# Covering an Aromatic Strand Without Neglecting Its Polar Edges

How does a small protein hold a surface that is greasy and polar at once? The target here is a DUF1566 domain-containing protein from Pseudomonas. Its site centres on a strand where Trp144, Tyr146 and Tyr148 alternate with glycines. Nearby stand Trp111 and Trp123, with polar His108, His134 and Arg65 among them. A binder must cover the rings without stranding the polar groups.

The target's sequence: MNAQAQGNPLLVAPEIGQVWIGQGGIYLGLRQYPEGLCHLIAAAEDLSGRYAYGDYGKKVEAVSRTDGRANTEILLAREGKHPAAIAAAKLECEGHQDFYLPSIGELHHAWQFAPESFATNWWYWSSSQSSANHAYILDFAGGWLYGYGKYNERLVRPVRRFLQ

The binder is a minibinder of 86 residues, and the first parent reads: MKNLEGMTLKEKMKYISEEAVEELGIKAEIVKAVYDKEYNTVTVYLDSEDDVDSLILTPHDKGPLPVQFAEVFDELEKSEELLEIG

The predicted pose of the binder on its target:
Amino acid sequence: MNAQAQGNPLLVAPEIGQVWIGQGGIYLGLRQYPEGLCHLIAAAEDLSGRYAYGDYGKKVEAVSRTDGRANTEILLAREGKHPAAIAAAKLECEGHQDFYLPSIGELHHAWQFAPESFATNWWYWSSSQSSANHAYILDFAGGWLYGYGKYNERLVRPVRRFLQ
Amino acid sequence: MKNLEGMTLKEKMKYISEEAVEELGIKAEIVKAVYDKEYNTVTVYLDSEDDVDSLILTPHDKGPLPVQFAEVFDELEKSEELLEIG
Repeated sequence: MNAQAQGNPLLVAPEIGQVWIGQGGIYLGLRQYPEGLCHLIAAAEDLSGRYAYGDYGKKVEAVSRTDGRANTEILLAREGKHPAAIAAAKLECEGHQDFYLPSIGELHHAWQFAPESFATNWWYWSSSQSSANHAYILDFAGGWLYGYGKYNERLVRPVRRFLQ
Repeated sequence: MKNLEGMTLKEKMKYISEEAVEELGIKAEIVKAVYDKEYNTVTVYLDSEDDVDSLILTPHDKGPLPVQFAEVFDELEKSEELLEIG
């Protein structure tokens, strides 16, 4: 048996809530996705500034509560309309450029398993649309999920995922 | 923590919805609450002065909402599905 690179952080997932060196941020654990079981990573910090979900009054098809990558792709296809999704997708960190705006379920997962790095005095945009006028936010102070007006500017914490 | 025993499914859903709104101090009236079987959530729709139109309740293990939906109201009272109040 080849020596496992035991102790090499790039080859072994850290404990949930800790930085995974080389993977772009904080390890949130495993989640099931259409492509299979994936590691979920949150950027280590919020993006600077605040962003609107965007396009208030227009219903879009970014409606998954569980797959923020799929939602983000839908939002990006409407070029310029969705500042929060655009900002999340622009992040480059540790050579990774596959960040996206998390779904409401991915944000709730972050609250359940690794809430410590998230702000509790502001709300976070998810990619998940509720209606033409509203999209979901998460309040990390208590893990509360609200439908909230798309024009409001709130925090963005990009995430990325990759197959186990 | 209130015992939900003896309540109807509709009463149970109303109770947790009201408790959530009260706990959060939201100045809003509950318009309806809808259970979503796909996501295992209750969406409480609100008429509020804030730009908040709804609240999603997701059962988890971190605290009451009578004991995080008591096995989703005993599997929706043994298959007699209740999807909506209001």

Its strand 3 pairs with the target's strand, while helix 1 and two loops reach the surrounding residues. All structures and all changes in binding here are computed; none has been measured.

## Aspartate 53 to phenylalanine

Asp53 sits in the binder's strand 3. Its side chain hydrogen-bonds to the target's His134, and its backbone pairs with Gly147. Quick check on the mutation aspartate 53 to phenylalanine: gain, loss, or wash?

Loss, and a large one, by prediction. The model gives no dependable placement for Phe53. A likely reason is that a greasy ring cannot replace the acid's hydrogen bond to His134.

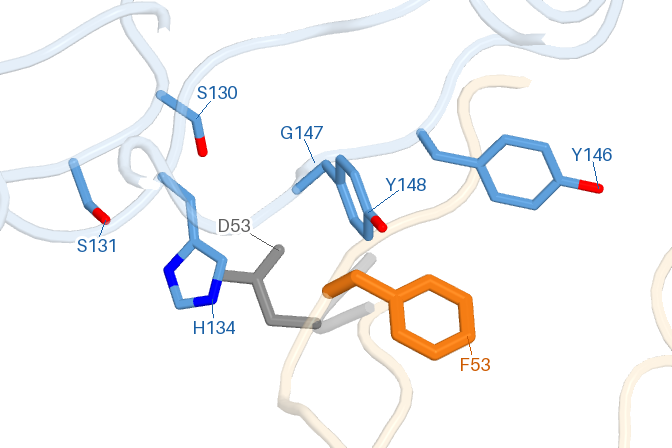
Aspartate 53 to phenylalanine, laid onto the parent's pose, with the old side chain gray, the new one orange and the target's residues, including His134 and Gly147, blue. Here and below, any dashes link polar atoms that lie close in one sampled model; the description keeps to bonds found in a majority of the models.

## Valine 52 to glutamate

Next door, in the loop leading into strand 3, the parent's Val52 nestles against the target's Trp123, Tyr146 and Tyr148. Relative to the parent, is valine 52 to glutamate expected to raise or lower binding?

Lower it, by a wide margin. Glu52 has no reliable modelled position either. Probably a charge is poorly suited to a pocket lined by three aromatic rings.

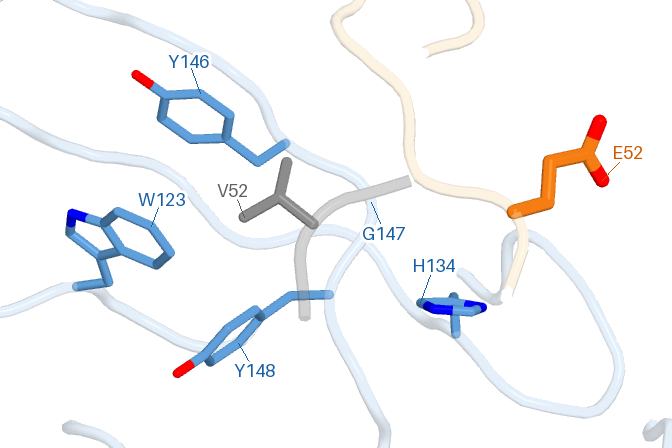
Valine 52 to glutamate, laid onto the parent's pose, near the target's Trp123, Tyr146 and Tyr148.

## Valine 52 to alanine, aspartate 53 to glutamate, histidine 60 to threonine, leucine 65 to valine

Suppose four mutations arrive together. Val52 and Asp53 have the roles just described; His60, in a later loop, lies against the target's Trp111, and Leu65 only grazes Trp144. What happens to predicted binding?

It is impaired. Glu53 keeps the bond to His134 and adds Ser130 and Ser131, yet Ala52 touches only Tyr148 and Thr60 merely brushes Gln112. Val65 has no steady contact, Asp51 loses its backbone pairing with Gly149, and Leu57 leaves Trp144. The lost packing may outweigh the added hydrogen bonds, though no single mutation can be blamed.

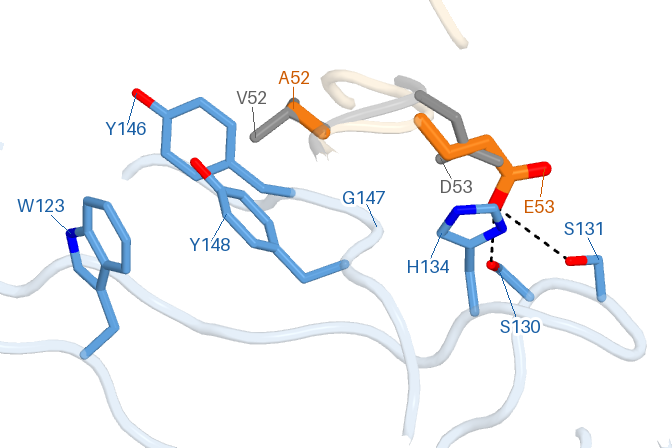
Aspartate 53 to glutamate and valine 52 to alanine, near the target's His134, Ser130, Ser131 and Tyr148.

## Aspartate 53 to valine, serine 54 to phenylalanine

The parent still has Asp53 bonded to His134. Beside it, Ser54 hydrogen-bonds to the target's Gly147 through both side chain and backbone. Aspartate 53 to valine with serine 54 to phenylalanine: gain, loss, or wash?

A loss is predicted. Neither new residue is placed with confidence. Both mutations trade a polar side chain for a greasy one, which plausibly costs hydrogen bonds, but the pair cannot be split.

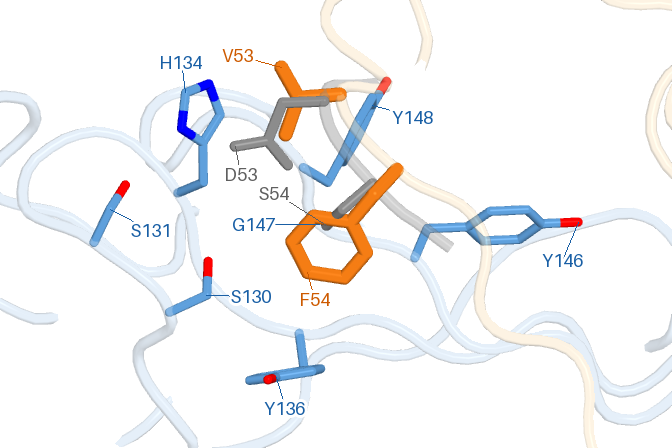
Serine 54 to phenylalanine and aspartate 53 to valine, near the target's His134, Tyr136 and Gly147.

## Leucine 24 to phenylalanine, tyrosine 39 to glycine, aspartate 51 to asparagine, isoleucine 56 to tyrosine

Now four scattered positions. In the parent, Leu24 on helix 1 covers the target's Trp144 and Tyr146, and Tyr39 lies on Arg65 and Thr66. Asp51 hydrogen-bonds to Tyr151 and Asn152, and Ile56 packs against Arg65, Tyr136 and Leu145. Would changing all four raise or lower binding?

Lower it, and steeply, the prediction says. None of the four gets a trustworthy pose. Glycine 39 surely gives up a ring's worth of surface, but how the blame divides is unknown.

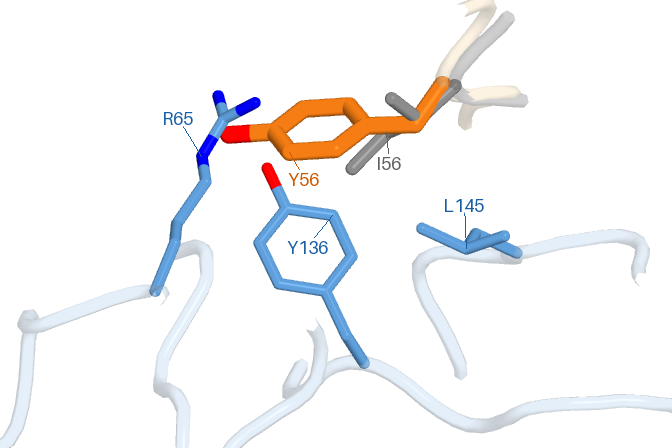
Isoleucine 56 to tyrosine, laid onto the parent's pose, near the target's Arg65, Tyr136 and Leu145.

## Aspartate 51 to asparagine, leucine 57 to serine

Asp51 comes up again, this time with Leu57, which rests on the target's Trp144. Briefly: aspartate 51 to asparagine plus leucine 57 to serine, and binding?

The pair is predicted to impair it. Again the model places neither residue reliably. Losing a charge at 51 and a greasy side chain at 57 could each contribute.

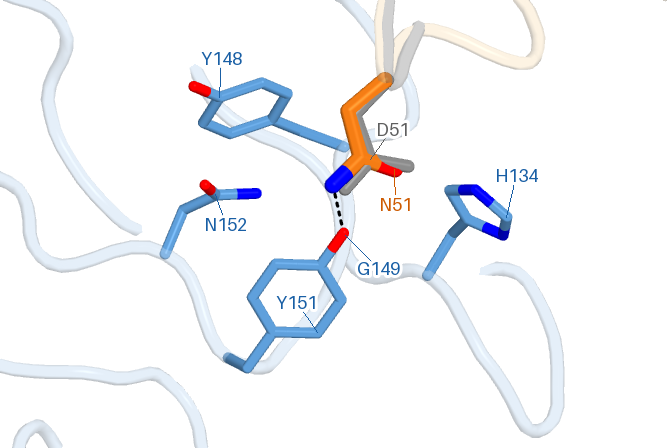
Aspartate 51 to asparagine, near the target's Tyr148, Gly149, Tyr151 and Asn152.

## Histidine 60 to glutamate

His60 packs on the target's Trp111. Try the single mutation histidine 60 to glutamate: gain, loss, or wash?

Gain, in the prediction, so this variant becomes the parent. Curiously, Glu60 makes only marginal contact with His108, Trp111 and Gln112. Elsewhere Asp51 reaches Tyr151 and Asp61 reaches Trp144, while Leu57 leaves Trp144 and Lys62 drops a hydrogen bond to the backbone of Gln112. Such mixed contacts do not explain the gain.

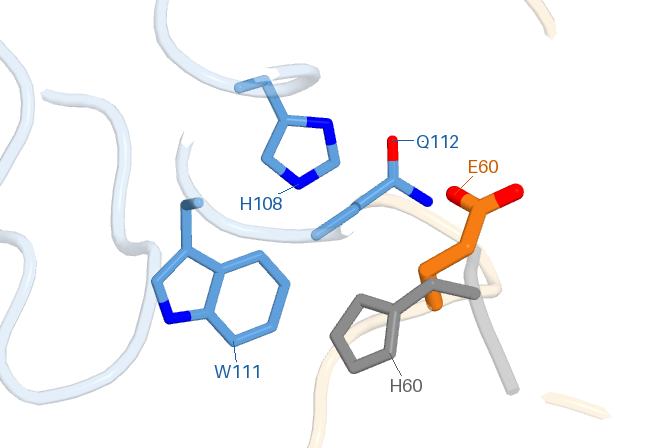
Histidine 60 to glutamate, near the target's His108, Trp111 and Gln112.

## Aspartate 51 to alanine

What does Asp51's side chain contribute by itself? In the new parent it hydrogen-bonds to the target's Tyr151 and Asn152, while the residue also packs on Tyr148 and Tyr151. Is aspartate 51 to alanine expected to raise or lower binding?

Lower it, and greatly. Ala51 keeps its backbone hydrogen bonds to His134 and Gly149 and its packing on Tyr148, but loses Tyr151 and Asn152. The likely culprit is the missing polar side chain, since the backbone contacts survive.

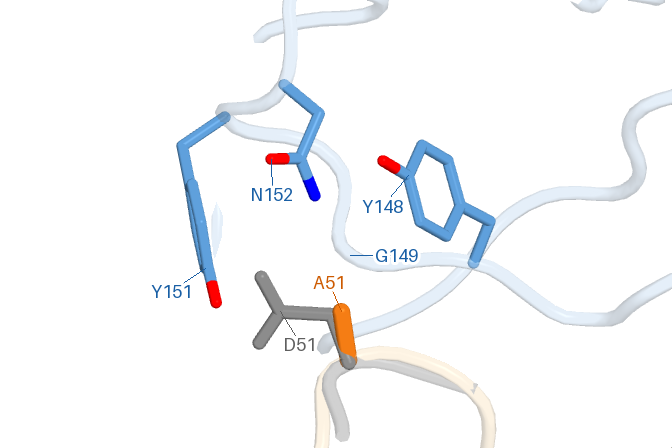
Aspartate 51 to alanine, near the target's Tyr148, Gly149, Tyr151 and Asn152.

## Valine 52 to isoleucine, aspartate 61 to asparagine

Val52 still touches Trp123, Tyr146 and Tyr148; Asp61 lies against Trp144. Briefly: valine 52 to isoleucine with aspartate 61 to asparagine, and binding?

Together they are predicted to improve it, and both are carried forward. Ile52 stays on Tyr146 and Tyr148, though not Trp123. Asn61 keeps Trp144 and hydrogen-bonds to the backbone of Gly143. Thr58 also gains a hydrogen bond to His108, and Glu60 now packs there. The new polar contacts may help, but the two mutations' shares are unknown.

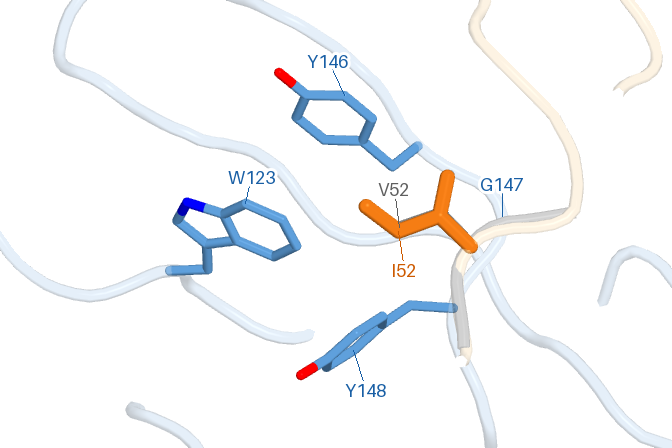
Valine 52 to isoleucine, near the target's Trp123, Tyr146 and Tyr148.

## Isoleucine 52 to valine, glutamate 60 to histidine

Can two earlier residues be restored without cost? In the parent, Ile52 covers Tyr146 and Tyr148, and Glu60 packs on His108, Trp111 and Gln112. Isoleucine 52 to valine, glutamate 60 to histidine: gain, loss, or wash?

The forecast is a loss. Val52 recovers Trp123, but His60 gives up Gln112, and Thr58 loses its hydrogen bond to His108. That lost bond may matter, though the pair remains unseparated.

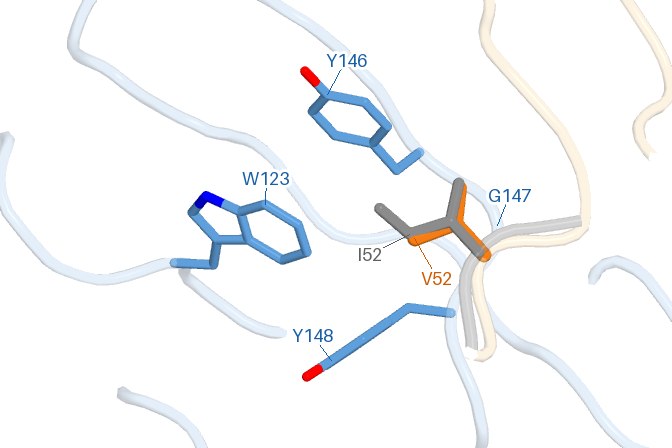
Isoleucine 52 to valine, near the target's Trp123, Tyr146 and Tyr148.

## Glutamate 60 to serine

Keep Ile52 and change only Glu60, which lies over the target's His108, Trp111 and Gln112. Would glutamate 60 to serine raise or lower binding?

It is expected to lower it sharply. Ser60 just skims Trp111 and Gln112. Thr58 loses its hydrogen bond to His108, and Asn61 loses both Gly143 and Trp144. Serine is probably too short to fill glutamate's place.

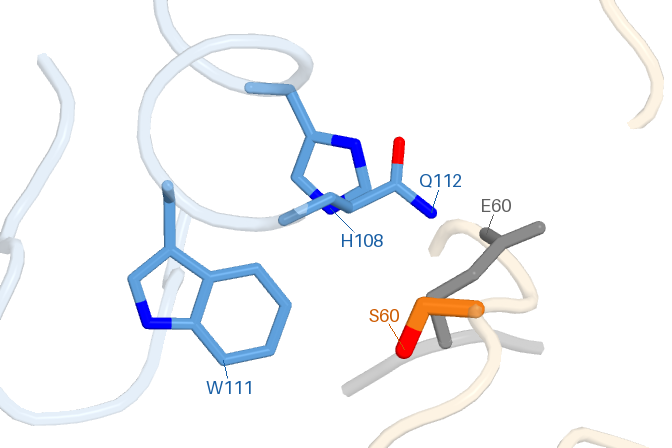
Glutamate 60 to serine, near the target's His108, Trp111 and Gln112.

## Leucine 24 to isoleucine, serine 54 to threonine, leucine 55 to histidine, glycine 63 to isoleucine

Leu24 and Leu55 both cover the target's Trp144 and Tyr146, Ser54 hydrogen-bonds to Gly147, and Gly63 hardly meets Trp144. What do these four mutations do to binding?

They impair it, according to the prediction. Yet Ile24, Thr54 and His55 keep their predecessors' contacts, and Ile63 gains Trp144; only Lys62's packing on Trp111 disappears. The contacts alone do not account for the result.

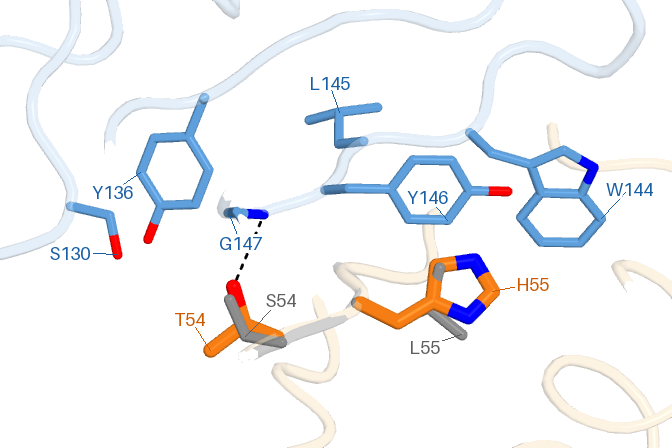
Serine 54 to threonine and leucine 55 to histidine, near the target's Trp144, Tyr146 and Gly147.

## Tyrosine 39 to phenylalanine, serine 54 to glutamate, proline 66 to serine, phenylalanine 69 to arginine

In the parent, Tyr39 packs on Arg65 and Thr66, and Ser54 bonds to Gly147. Pro66 and Phe69, in helix 2, have no steady contact with the target. All four change: gain, loss, or wash?

Gain, by prediction, and all four are kept. Phe39 holds Arg65 only. Glu54 retains the backbone pairing with Gly147 while hydrogen-bonding to and packing on Tyr136. Arg69 now lies on Trp144; Ser66 still touches nothing steadily. The new contacts at 54 and 69 plausibly help, but neither is tested alone.

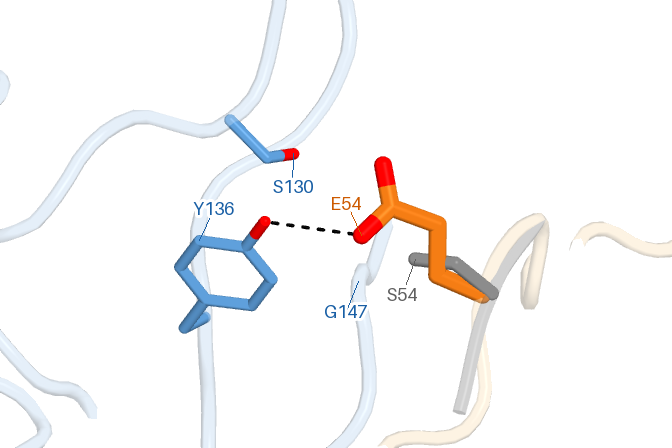
Serine 54 to glutamate, near the target's Ser130, Tyr136 and Gly147.

## Asparagine 61 to tryptophan, lysine 62 to phenylalanine

Asn61 hydrogen-bonds to the backbone of Gly143 and packs on Trp144. Lys62 packs on Trp111 and pairs, backbone to backbone, with Gly142. Would asparagine 61 to tryptophan and lysine 62 to phenylalanine raise or lower binding?

Lower it, by a large predicted step. Trp61 and Phe62 keep the ring contacts but lose the hydrogen bonds to Gly143 and Gly142. Ala20 and Leu55 also leave Trp144, and Ile52 leaves Trp123. Bulky rings may be disturbing their neighbours.

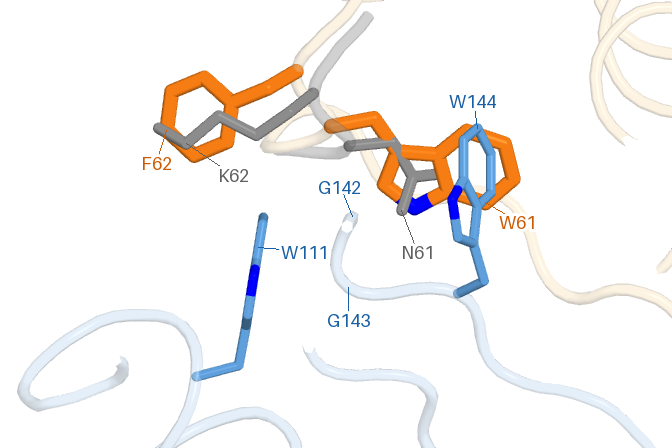
Asparagine 61 to tryptophan and lysine 62 to phenylalanine, near the target's Trp111, Gly142, Gly143 and Trp144.

## Glutamate 23 to aspartate, aspartate 53 to methionine, lysine 62 to tyrosine, arginine 69 to tyrosine

Glu23 grazes the target's Trp144, and Arg69 packs on it. Asp53 still bonds to His134, and Lys62 still meets Trp111 and Gly142. Briefly: all four mutations, and binding?

Much impaired, the prediction says, with no dependable pose for any of them. Methionine cannot supply aspartate's charge near His134, which may be part of the cost.

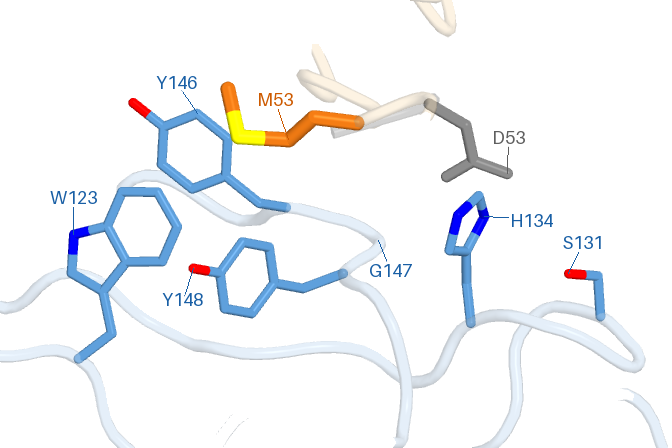
Aspartate 53 to methionine, near the target's His134, Ser131 and Gly147.

## The design that remains

The best design is therefore the parent that carries Phe39, Ile52, Glu54, Glu60, Asn61, Ser66 and Arg69. It is predicted to bind far better than the starting design, with a confidently modelled interface.

Its sequence: MKNLEGMTLKEKMKYISEEAVEELGIKAEIVKAVYDKEFNTVTVYLDSEDDIDELILTPENKGPLSVQRAEVFDELEKSEELLEIG

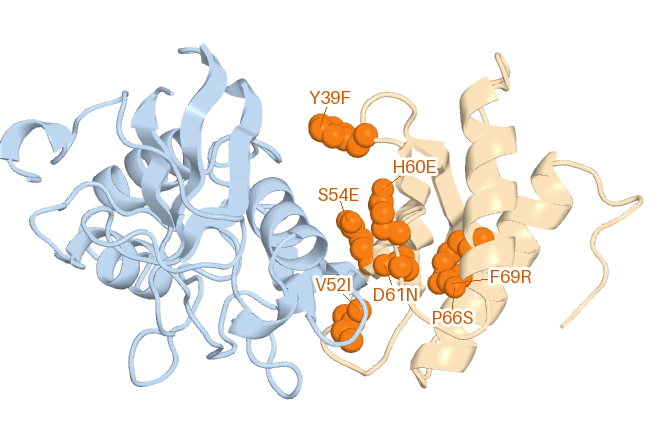
The whole final complex, with the target pale blue, the binder pale orange and the side chains that differ from the start as orange spheres.

## What this target wants from a binder

The predictions favor a polar, acidic rim around a greasy core. At 51, aspartate suits Tyr151 and Asn152; alanine alone costs much, and asparagine appears only in losing groups. At 53, aspartate serves His134, and every replacement tried loses, though only phenylalanine is tested alone.

At 52, they favor a mid-sized greasy side chain facing Tyr146 and Tyr148. Glutamate fails there alone, while isoleucine's benefit comes paired with asparagine 61. Leu24, Leu55, Ile56 and Leu57 form the rest of the greasy core, and the changes tried there all sit in losing groups.

At 60, glutamate is the best supported choice: it gains over histidine and beats serine, each time as a single mutation. Glu54, Asn61 and Arg69 look useful but arrive in company. What to avoid? Greasy residues at 53, charge at 52, a short side chain at 60, and, more tentatively, large rings at 61 and 62.